# Stress response protein NhaX: minibinder interface notes

## The target and its site

The target is the stress response protein NhaX from Pectinidae, the scallop family; the sequence shown may be a single domain of it. The binder is a 92-residue minibinder.

Target sequence: MVVLICMDGSKHSDYALKYYRDHIHQQSNRVYVVHCAHYHTEHWQTFSMTPADSAVLQSMIDKDIERISKVVTHLKATIDDLQLTAEIIKVHGNPGHALVEKSKTIGASMIVVGSRGVGTVRRTFLGSVSDYLVHHAHMPVLVCKHPQDI

Starting design: MKIKLIKKEKKGNLYLEVYEVNGKKFIVIVDLDEGRLILMDSYGGEFYFKWEKEKVKKSIKMLINIFKNRDKPMVEFLKAALELVEKIEDNQ

The site combines the target helix around Tyr15 to Ile24, the strand Val141 to Cys144, the helical residues Val134, His135 and His136, and the loop from Thr120 to Leu126. In the starting model, binder strand 5 (Glu46 to Phe49) lies along the target strand and shares backbone hydrogen bonds with it. Binder helix 1 brings Ile66 and Phe67 to the target's Met1, His23 and Ile24, and Arg70 follows in the next loop.

Both the structures and the binding calls here come from computation; nothing has been measured at the bench. Each variant is compared with the incumbent, the best design so far.

## Strand 5, position 43 and Arg70

The first variant combines E46Q, S59G and R70F. In the incumbent, Glu46 forms a salt bridge with the target's Lys145, Ser59 lightly contacts Pro140, and the Arg70 side chain hydrogen-bonds to the backbone of His23 and His25. The variant is far less likely to bind, by the model, and the incumbent stays. Gln46 keeps its backbone pairing with Val143 but loses Lys145, while Gly59 and Phe70 hold no lasting contact. Lost charge at 46 and 70 is a plausible cause, but the substitutions are not separated.

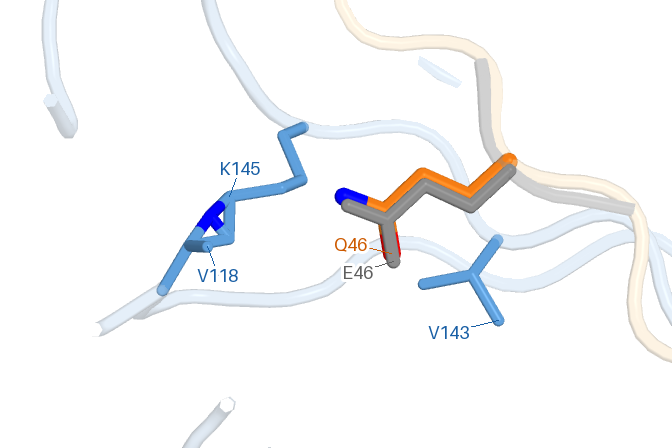
E46Q, with the old side chain in gray, the new one in orange, and the target's Val118, Val143 and Lys145 in blue. The close-ups each come from a single predicted structure, whose polar contacts are dashed; some don't hold up in repeat predictions, and the text doesn't count them.

Next come Y43L and R70Y. Tyr43 makes a backbone hydrogen bond to the target's Tyr15, and Arg70 holds the His23 to His25 stretch. Predicted affinity decreases sharply, so neither substitution is kept. The model finds no placement reliable enough to read contacts from. Tyrosine lacks arginine's positive charge, which may matter here, though Y43L could contribute.

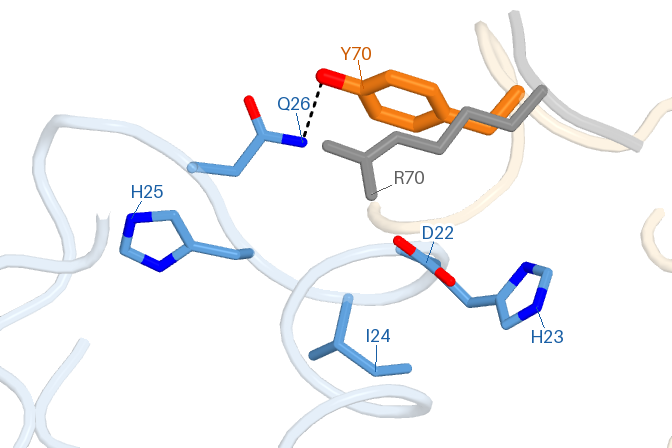
R70Y beside the target's Asp22, His23, Ile24, His25 and Gln26.

Another variant pairs Y48R with L78T. Tyr48 packs on the target's Val134 and Val143 and pairs with Val141 through its backbone; Leu78 has no steady contact with the target. Predicted affinity is essentially unchanged, and the incumbent stands. Arg48 keeps Val134 and the backbone pairing but gives up Val143. Arginine's long side chain can probably still cover part of this greasy patch.

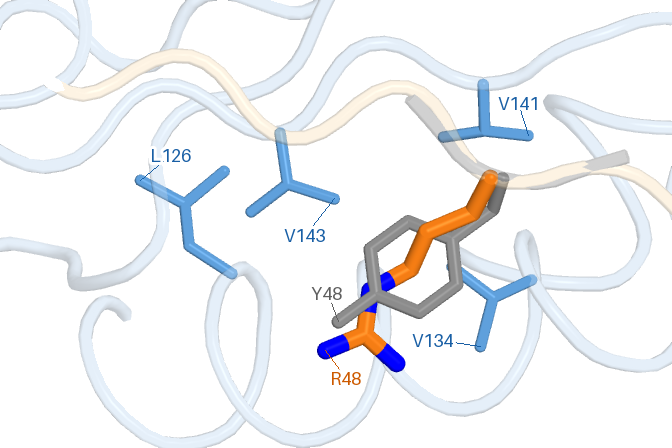
Y48R beside the target's Leu126, Val134, Val141 and Val143.

R70E is tested alone, replacing the arginine that packs on His23 and hydrogen-bonds to the neighboring target backbone. This substitution is predicted to diminish binding severely, and Arg70 is retained. Again no trustworthy pose emerges. Because nothing else differs, the loss belongs to this position, and the reversal of charge is the likely reason.

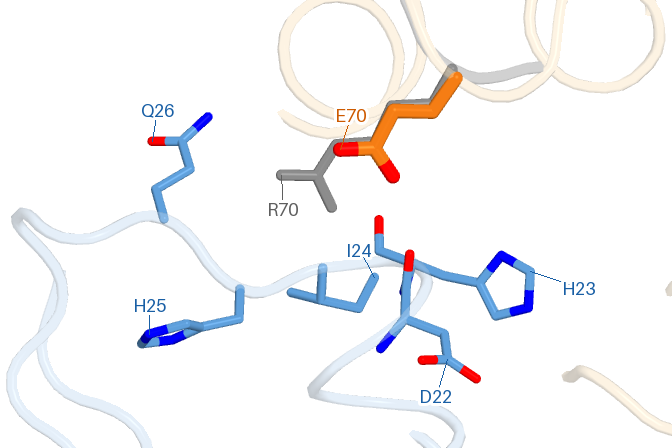
R70E, laid onto the earlier design's pose, beside the target's Asp22, His23, Ile24, His25 and Gln26.

Y43D and Y48F are then tried together. Tyr43 offers its backbone to the target's Tyr15, while Tyr48 sits against Val134 and Val143. The result is a much poorer predicted binder, and the incumbent remains. Phe48 keeps every contact Tyr48 had, whereas Asp43 only grazes Tyr15, and binder Phe47 loses Ile24. Suspicion therefore falls on the small, charged Asp43, although the pair is never split.

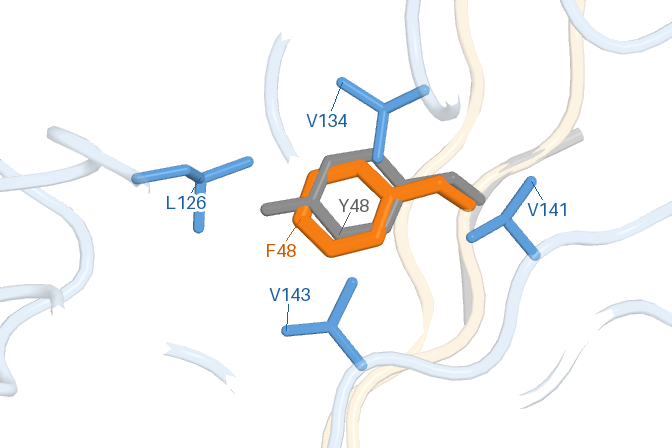
Y48F beside the target's Leu126, Val134, Val141 and Val143.

## Position 46, helix 1 and the loop after it

This variant carries E46D and M62Q. Glu46 bridges to the target's Lys145; Met62, on helix 1, lightly touches Met1 and Met110. By the model, the variant is about as likely to bind as the incumbent, which is kept. Asp46 preserves the salt bridge and the backbone pairing with Val143, as expected from its matching charge. Gln62 loses its light contacts, and some contacts to Tyr15, Tyr19 and Ile24 disappear elsewhere.

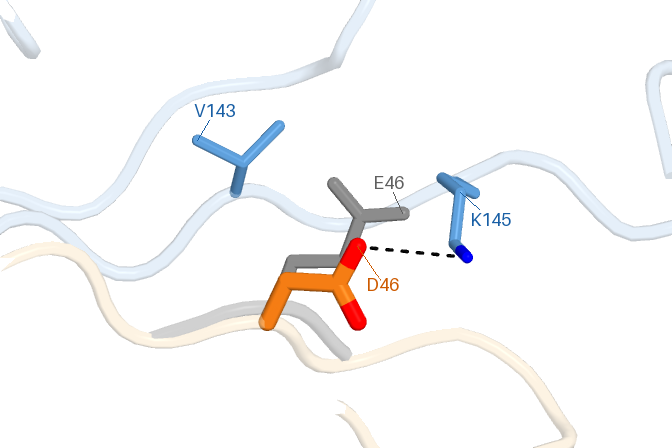
E46D beside the target's Val143 and Lys145.

M62R changes only the helix 1 residue that brushes the target's Met1 and Met110. Predicted affinity holds level, and Met62 stays. Arg62 makes no steady contact of its own. The original touch was slight, so there was probably little to lose.

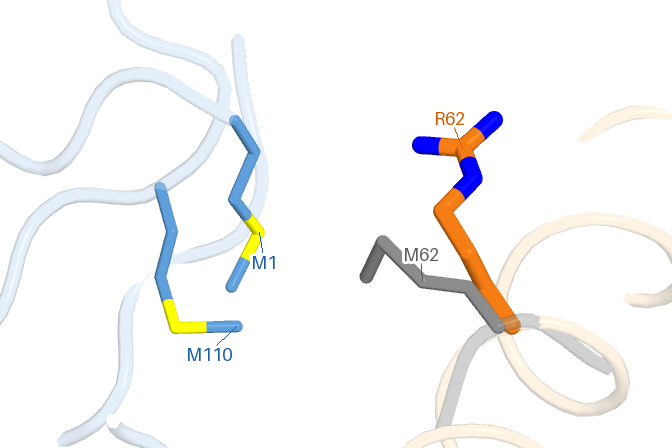
M62R beside the target's Met1 and Met110.

R70K, also a single substitution, returns to the residue that hydrogen-bonds to the backbone of the target's His23 and His25. Its predicted binding matches the incumbent's, so Arg70 is not replaced. The Lys70 side chain hydrogen-bonds to the backbone of Ile24 and His25, though it no longer packs on His23. A retained positive charge likely explains the tolerance.

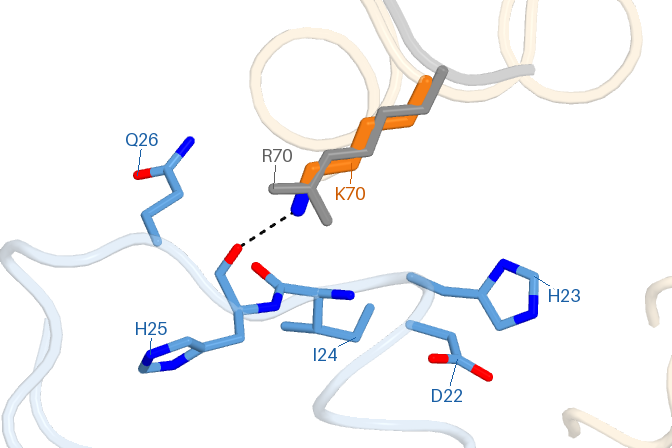
R70K beside the target's Asp22, His23, Ile24, His25 and Gln26.

S59D acts alone on helix 1, where Ser59 makes only a light contact with the target's Pro140. The variant is a better predicted binder and becomes the incumbent, carrying Asp59 forward. Asp59 now packs on Pro140. The larger side chain may fill this spot better, but one contact with a proline hardly accounts for the whole gain.

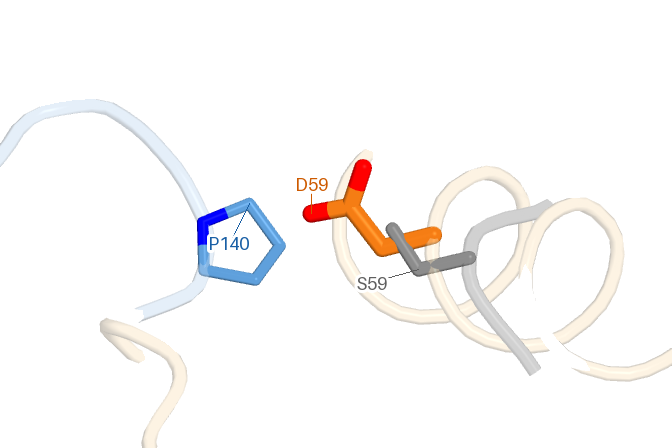
S59D beside the target's Pro140.

## Strands 2, 4 and 5 near the target's histidines and Arg122 loop

L14Y and K50R are introduced together. Leu14, on strand 2, has no steady contact with the target, and Lys50, at the end of strand 5, lightly touches His135 and Ala137. Predicted affinity increases, and both substitutions join the incumbent. Arg50 reaches a little further, lightly touching His135 through His138, while Tyr14 still has no steady contact. Arginine's greater length may help, but the contacts cannot divide the credit.

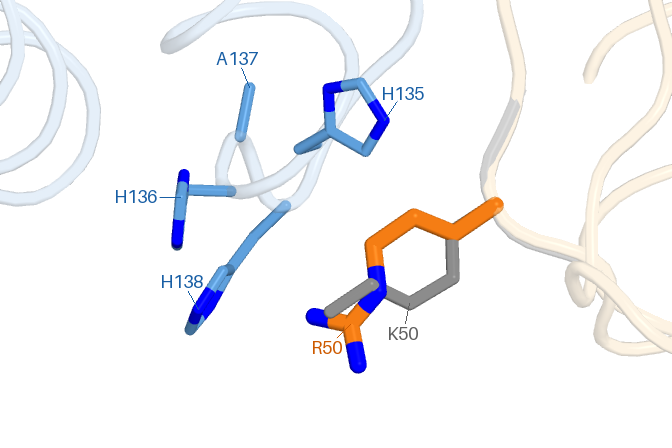
K50R beside the target's His135, His136, Ala137 and His138.

A triple variant brings R36L, M40K and Y43L. Arg36 hydrogen-bonds to and packs on the target's His135, Met40 lightly touches Val121 and Thr124, and Tyr43 grazes Tyr15, Tyr19 and Ile150. The variant is more likely to bind, by the model, and all three substitutions are carried forward. Leu36 still packs on His135, which also gains a hydrogen bond from binder Glu34. The Lys40 side chain hydrogen-bonds to the backbone of Thr120 and Val121, and Leu43 packs on His23 while its backbone bonds to Tyr15. Lys40 offers polar contacts methionine cannot, a likely but unisolated contribution.

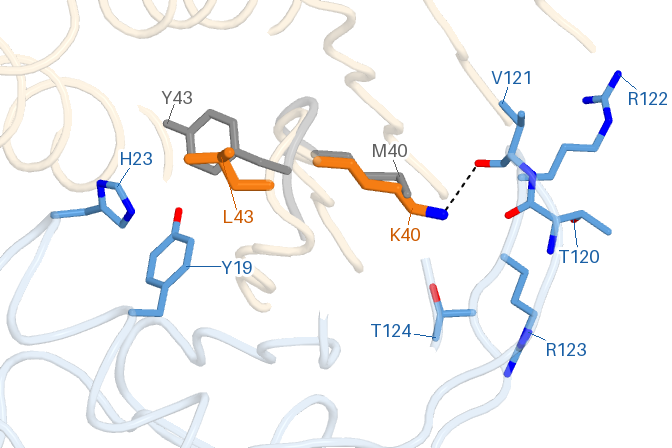
Y43L and M40K beside the target's Tyr19, His23, Thr120, Val121, Arg122, Arg123 and Thr124.

## Position 14, the binder loops and helix 1

Y14K, K25Q and I66V are combined next. In the incumbent's model the Tyr14 side chain now hydrogen-bonds to the backbone of the target's Arg122, Lys25 touches nothing steadily, and Ile66 packs on Met1 and Ile24. Predicted affinity barely moves, and the incumbent stays. Lys14 loses the Arg122 contact, but Val66 keeps both of its partners, as a similar greasy side chain might.

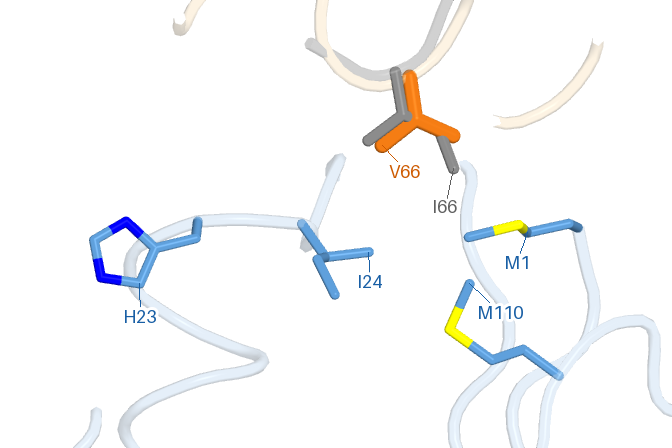
I66V beside the target's Met1, His23, Ile24 and Met110.

Y14V and L43K follow. Tyr14 holds the Arg122 backbone; Leu43 packs on His23 and makes a backbone hydrogen bond to Tyr15. The model sees no meaningful difference, so neither is adopted. Val14 makes no steady contact, and Lys43 keeps only His23. Contacts shift elsewhere in both directions, which may be why the balance holds.

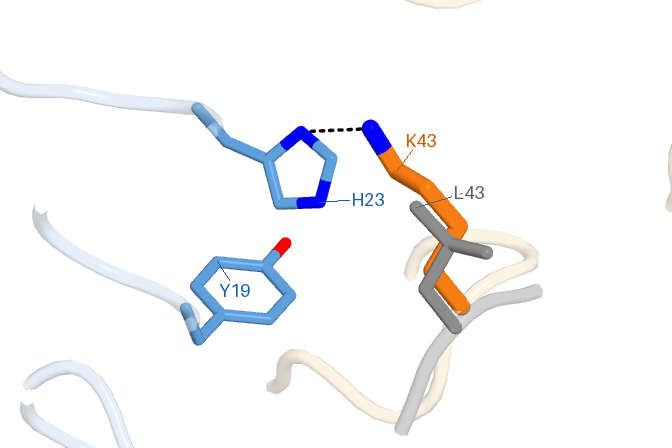
L43K beside the target's Tyr19 and His23.

E34H removes the loop glutamate that hydrogen-bonds to the target's His135. It leaves predicted binding where it was, and Glu34 remains. His34 has no steady contact, so the lost hydrogen bond is probably worth little by itself.

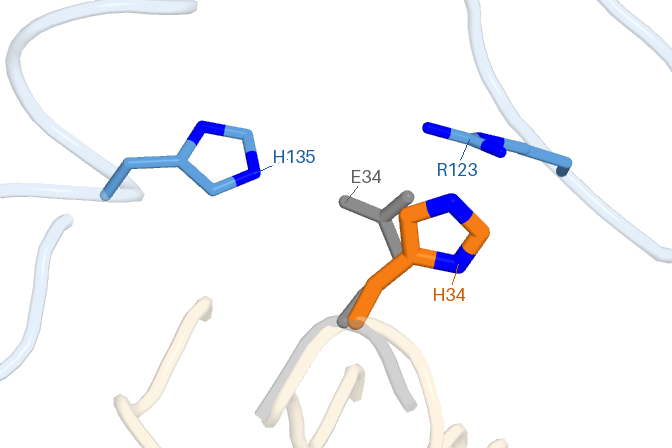
E34H beside the target's Arg123 and His135.

F49M, M62S and I66F form another triple. Phe49 packs on the target's Pro140, Met62 lightly touches the area around Met1 and Met110, and Ile66 packs on Met1 and Ile24. The variant comes out on a par with the incumbent, which is retained. Met49 keeps Pro140, and the larger Phe66 spreads onto Val3, Asn29, Ser109 and Met110. Contacts to Tyr15, Tyr19 and His135 vanish elsewhere, perhaps offsetting that gain.

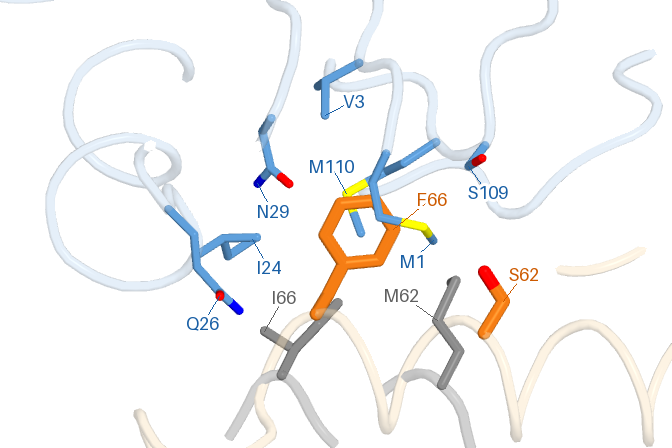
I66F and M62S beside the target's Met1, Val3, Ile24, Gln26, Asn29, Ser109 and Met110.

## The final design

The best design is the incumbent carrying L14Y, R36L, M40K, Y43L, K50R and S59D. It is a far better predicted binder than the starting design, and its modelled interface is confident.

Final design: MKIKLIKKEKKGNYYLEVYEVNGKKFIVIVDLDEGLLILKDSLGGEFYFRWEKEKVKKDIKMLINIFKNRDKPMVEFLKAALELVEKIEDNQ

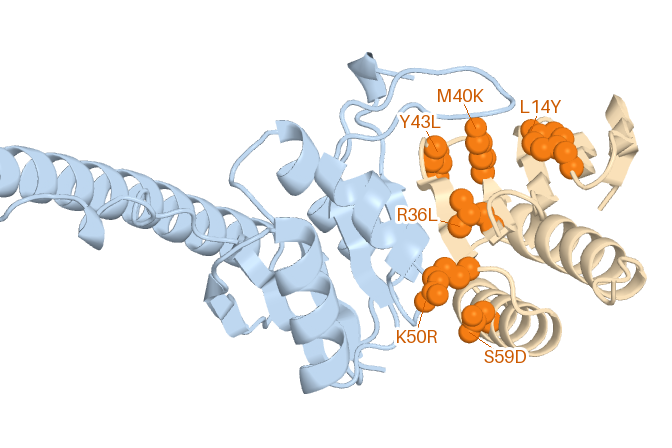
The whole final complex, with the target in pale blue, the binder in pale orange, and side chains that differ from the start as orange spheres.

## What this site wants from a binder

The predictions favor a positive side chain at position 70, beside the target's His23 to His25. Lysine matches arginine there, glutamate alone is severely damaging, and phenylalanine and tyrosine appear only in variants that fare far worse.

Along strand 5, backbone pairing with the target's Val141 and Val143 runs through the modelled interface. An acid at 46 suits Lys145: aspartate is tolerated, while glutamine appears only in a failing combination. Position 48 accepts arginine, so an aromatic is not strictly required. At 50, arginine arrives with a gain, shared with L14Y.

Position 59 gives the clearest single improvement, favoring aspartate over serine near Pro140. Greasy side chains suit 66, where valine and phenylalanine do about as well as isoleucine in combinations. Position 62 is permissive.

Lysine at 40 and leucine at 36 and 43 arrive together with a gain, so their shares are unknown. Lysine at 43 is also tolerated in the later design; aspartate there is best avoided, with the caution that it was tested only alongside Y48F. Positions 14 and 34 can lose their hydrogen bonds at little predicted cost. More contacts do not guarantee stronger predicted binding, as the wider reach of Phe66 shows.